Biochemist: How does a binder grip a greasy helical surface bordered by charged side chains? That is the problem on this archaeal HTH ArsR-type domain-containing protein.

The target sequence is MLVDVLGKNPEVRILDHFLLHEDFEYTKSEIAKYAGISRATVYEKLPAILSNGLLVESKKIGKIVLYRLNLENPVVKELRALNFQIARNMAEVATGHIEPTIKKVSASSGVGVPA

The starting minibinder is HNEVFTIIAKKKLSKFKVFEILRTITQEALRRAEEQGKTVKVEAESKDGEIEINLSGASRKTMLKLDSFIEIILKMLDKNDVVVDIIIQ

Structural biologist: The binder's first helix lies across target F84, A87 and M90 and reaches a loop carrying acidic E22 and D23. Its second helix covers target F24. Every structure and binding change here is computed, with no measurement to confirm it.

Biochemist: Would the binder swaps L13V and R32Y together help or hurt?

Structural biologist: Hurt badly, the prediction says. Loop residue L13 has no steady target contact, while R32, in the first helix, rests on target F84. The mutant has no reliable pose, and neither swap can be singled out.

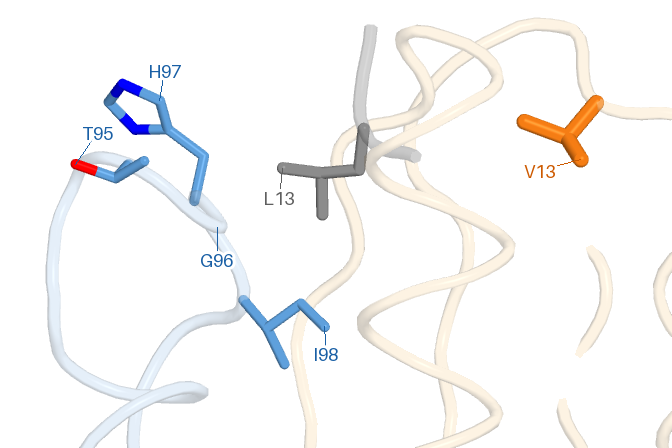
L13V overlaid on the parent pose near target T95 to I98, with the old side chain gray, the new orange and the target blue. Only one of the repeated predictions is pictured each time, with dashes for its possible hydrogen bonds; the text follows the consensus of the predictions, so the two can differ.

Biochemist: Is F5Y with Q27L an improvement or a regression?

Structural biologist: A predicted regression. On the first strand, Y5 keeps target F84 and adds I98 and P100 as the pose shifts. In the first helix, L27 still touches target E22 but loses glutamine's hydrogen bonds to it and to the L19 backbone, which may outweigh the added packing.

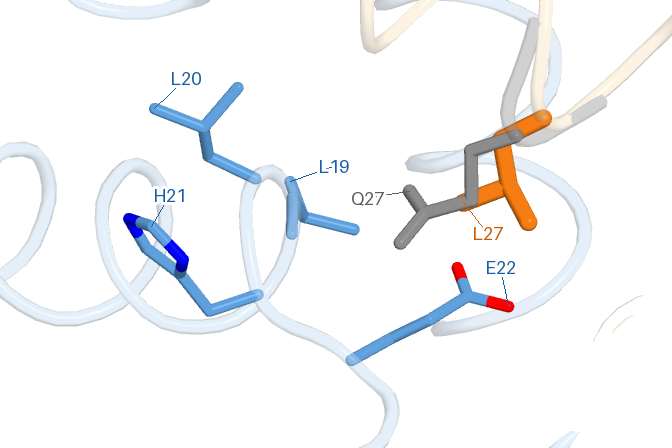
Q27L beside target L19 to E22.

Biochemist: True or false: L13T alone strengthens binding.

Structural biologist: False; predicted binding is far weaker. No convincing pose emerges, and with no steady leucine contact to lose, the interface doesn't explain why.

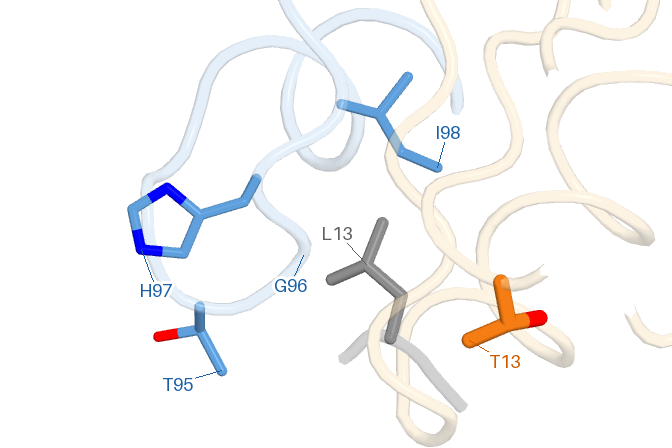
L13T overlaid on the parent pose near target T95 to I98.

Biochemist: Does R23N help or hurt?

Structural biologist: It is predicted to hurt greatly. From the first helix, R23 lies against target L20 and H21 and hydrogen-bonds to the L20 backbone. Asparagine is probably too short to do the same, and the docking becomes uncertain.

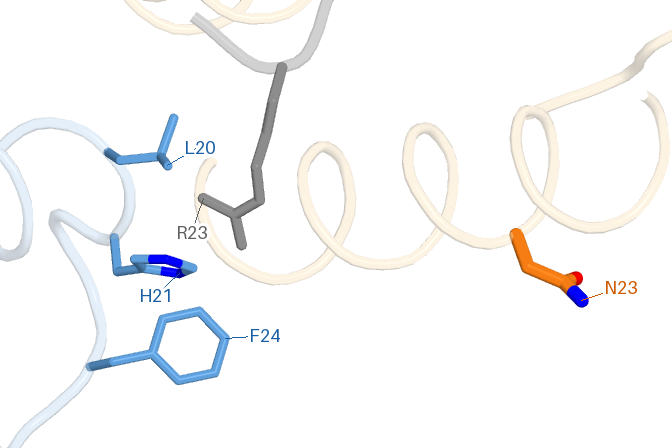
R23N overlaid on the parent pose beside target L20, H21 and F24.

Biochemist: Is Q27S with R32M a step forward or back?

Structural biologist: A long step back in the model, with no dependable pose. Serine may fall short of glutamine's partners, target L19 and E22, while methionine changes the side chain against F84. Either could be responsible.

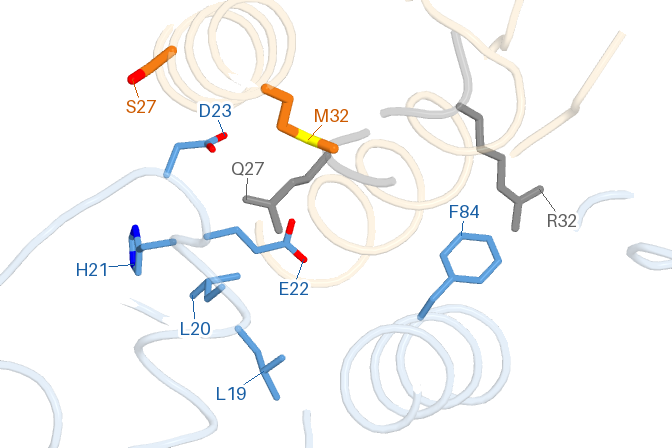
Q27S and R32M overlaid on the parent pose near target L19 to D23 and F84.

Biochemist: True or false: L13N improves binding.

Structural biologist: False; computed binding falls sharply, and the binder finds no settled position. Asparagine is near leucine's size but polar, so perhaps hydrophobic character matters in this loop.

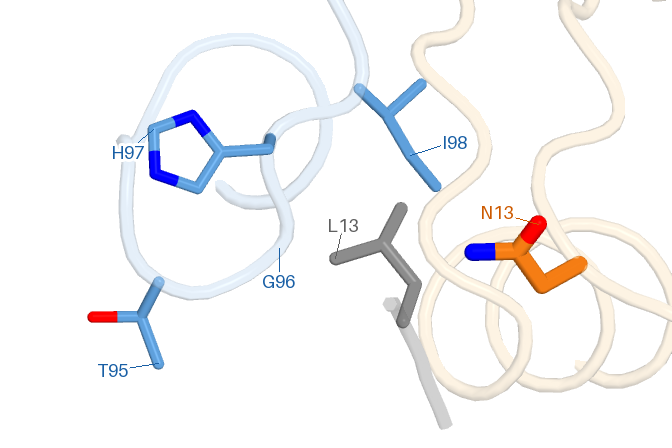
L13N overlaid on the parent pose near target T95 to I98.

Biochemist: Would L13D help or hurt?

Structural biologist: Hurt severely, by prediction, again without a trustworthy pose. Every replacement here is shorter or more polar than leucine, which may support the binder's own shape, though the contacts can't show that.

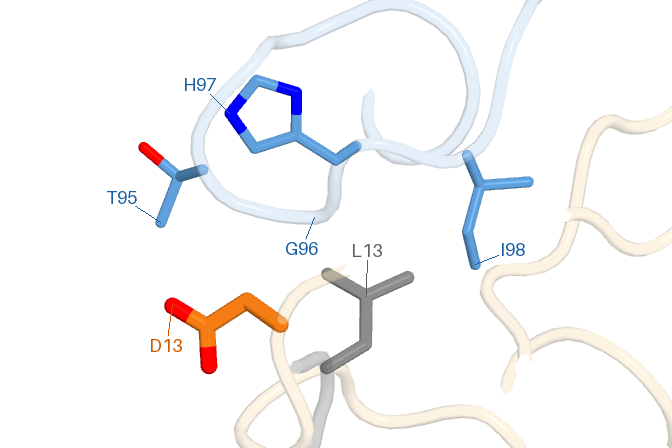
L13D overlaid on the parent pose near target T95 to I98.

Biochemist: Is I8M an improvement or a regression?

Structural biologist: A predicted improvement. I8, on the first strand, has no lasting target contact, whereas methionine meets target T95 as the pose shifts. Its longer, flexible chain plausibly bridges the gap. This becomes the parent sequence.

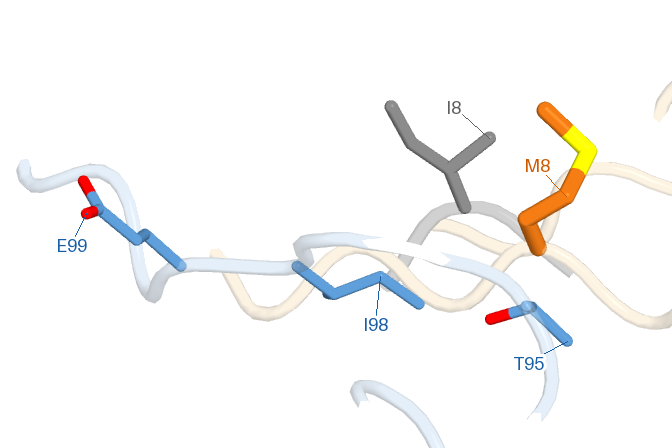
I8M near target T95, I98 and E99.

Biochemist: True or false: A58G strengthens binding.

Structural biologist: False; predicted binding is essentially unchanged. Either residue in this binder loop only grazes target D23, so the methyl seems to add little. The parent sequence keeps alanine.

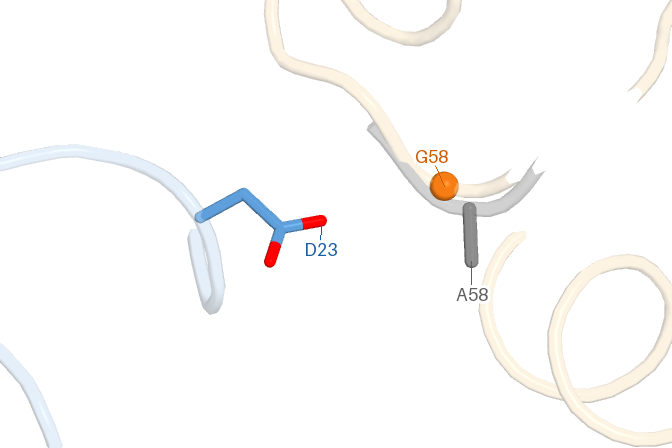
A58G near target D23, with the old binder overlaid on the new pose.

Biochemist: Does E28L help or hurt?

Structural biologist: It hurts heavily in the prediction. E28, in the first helix, leans on target F84. Leucine might seem a natural partner for that ring, yet no credible pose results. Glutamate may suit the nearby target R80, but that is an inference.

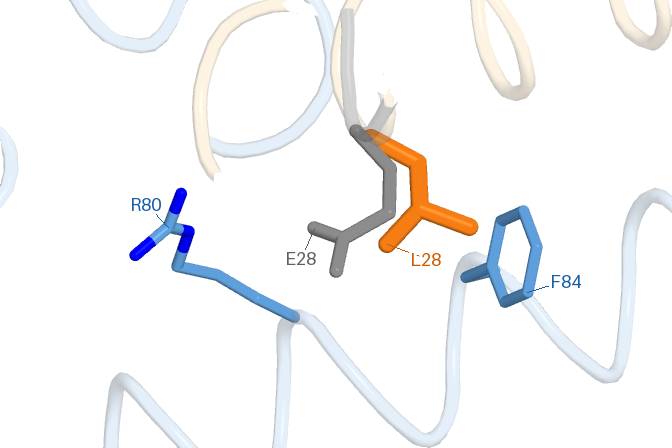
E28L overlaid on the parent pose beside target R80 and F84.

Biochemist: Is A9Y with K17F better or worse than the parent sequence?

Structural biologist: Far worse, as modelled, and the pose is unresolved. A9, on the first strand, has no steady target contact. K17, in the first helix, lies on target M90 and forms a salt bridge with D4, which phenylalanine cannot do. The bulky tyrosine could also contribute.

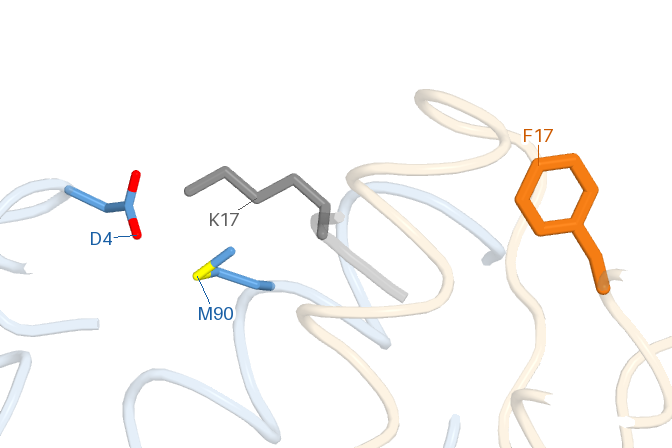
K17F overlaid on the parent pose beside target D4 and M90.

Biochemist: True or false: T24S strengthens binding.

Structural biologist: False; predicted binding weakens. Midway along the first helix, T24 touches target M1, N83 and A87. Serine keeps only M1, and binder R23 loses its packing on target L20. Removing the methyl probably leaves this spot underfilled.

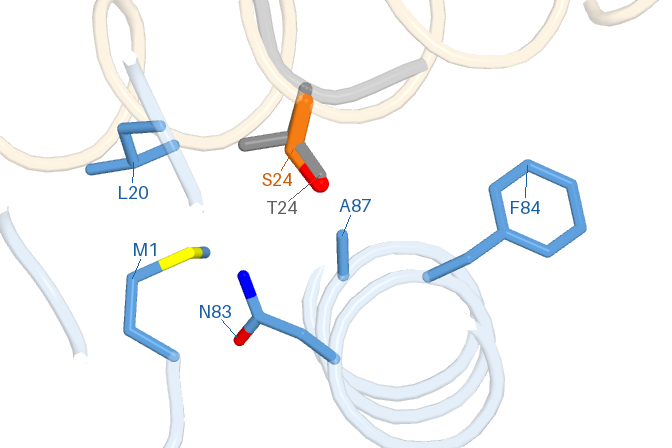
T24S among target M1, L20, N83, F84 and A87.

Biochemist: Would Q36R with S59N help or hurt?

Structural biologist: Help, according to the model, and both enter the parent sequence. Position 36, in the first helix, makes no steady contact before or after, and loop position 59 still just brushes target D23. The pose shifts, with binder R23 gaining a hydrogen bond to target H21 and T24 leaving N83. The benefit may be indirect, and neither swap can claim it alone.

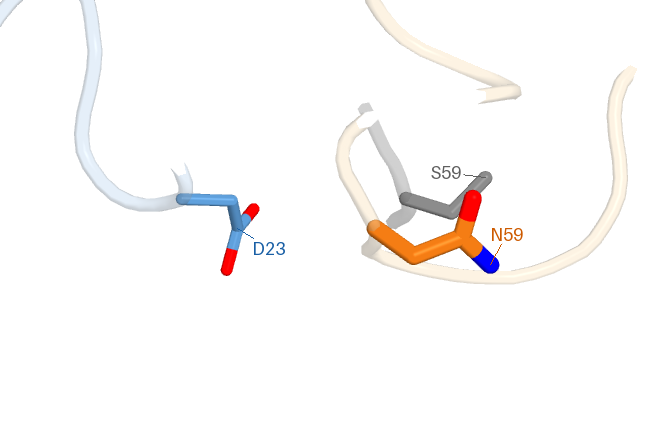
S59N near target D23.

Biochemist: Is I25V an improvement or a regression?

Structural biologist: A computed regression. I25, in the first helix, spans target F84, A87 and R88, but valine holds only F84 in a shifted pose. Isoleucine's extra carbon apparently supplies the reach.

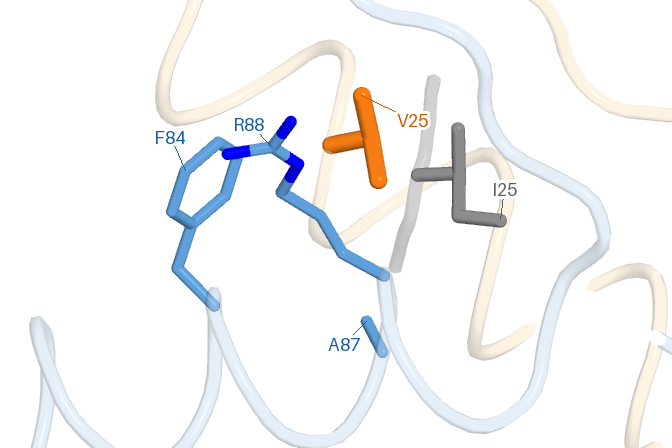
I25V beside target F84, A87 and R88.

Biochemist: True or false: T6V with L64A tightens binding.

Structural biologist: False; it is expected to loosen. Strand position 6 has no steady contact either way. In the second helix, A64 loses leucine's hold on target F24, and binder M63 leaves that ring too. The shifted pose gains and loses other contacts. Uncovering F24 is the likely cost, though the swaps aren't separated.

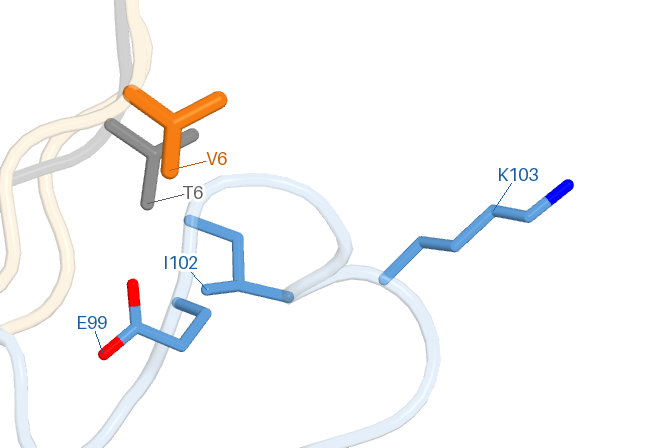
T6V near target E99, I102 and K103.

Biochemist: Would T24M with Q27R help or hurt?

Structural biologist: Help, in the prediction, so both are kept. As the pose shifts, M24 retains threonine's contacts with target M1 and A87 and adds L20 and N83. R27 trades glutamine's hydrogen bond to the L19 backbone for salt bridges with target E22 and D23. Fuller packing and complementary charge both make sense, but their shares are unknown.

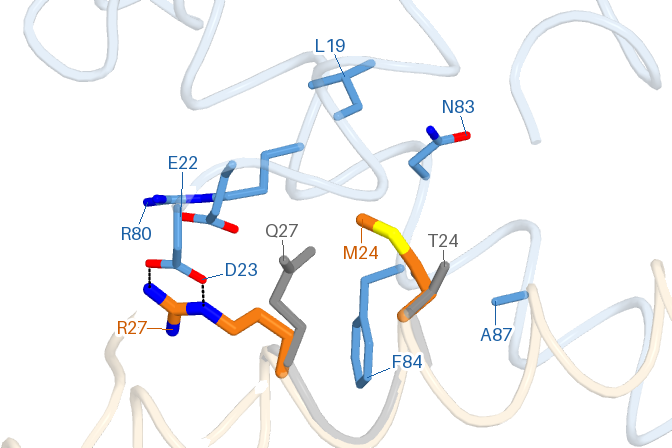
T24M and Q27R near target L19, E22, D23, R80, N83, F84 and A87.

Biochemist: Is A58E an improvement or a regression?

Structural biologist: A large predicted regression. Alanine only skims target D23, whereas glutamate brings negative charge close to E22, and binder M63 loses target F24. Repulsion is the likely cause, since uncharged glycine is tolerated.

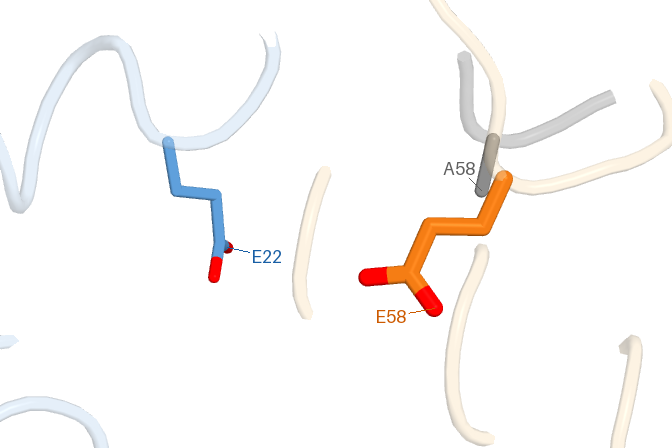
A58E beside target E22.

Biochemist: Which design comes out best overall?

Structural biologist: The one carrying I8M, T24M, Q27R, Q36R and S59N. It has a confidently modelled interface and is predicted to bind far better than the starting design.

Its sequence is HNEVFTIMAKKKLSKFKVFEILRMITREALRRAEERGKTVKVEAESKDGEIEINLSGANRKTMLKLDSFIEIILKMLDKNDVVVDIIIQ

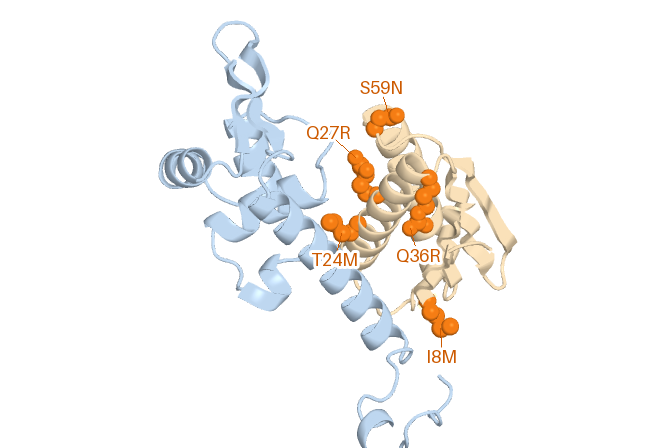
The final complex, with the target pale blue, the binder pale orange and side chains that differ from the start as orange spheres.

Biochemist: So what does this target want from a binder?

Structural biologist: The predictions favor ample hydrophobic side chains on the binder: M24 and I25 around target A87, M8 reaching T95, and M63 and L64 over F24. They also favor keeping L13, which touches target A94 in the final model. Around that packing, they favor long, charged side chains: K17 by target D4, R23 at L20 and H21, R27 facing E22 and D23, and E28 against F84. They argue against shortening positions 23, 24 or 25, putting polar residues at 13 or leucine at 28, and bringing negative charge toward the target's acidic loop from position 58.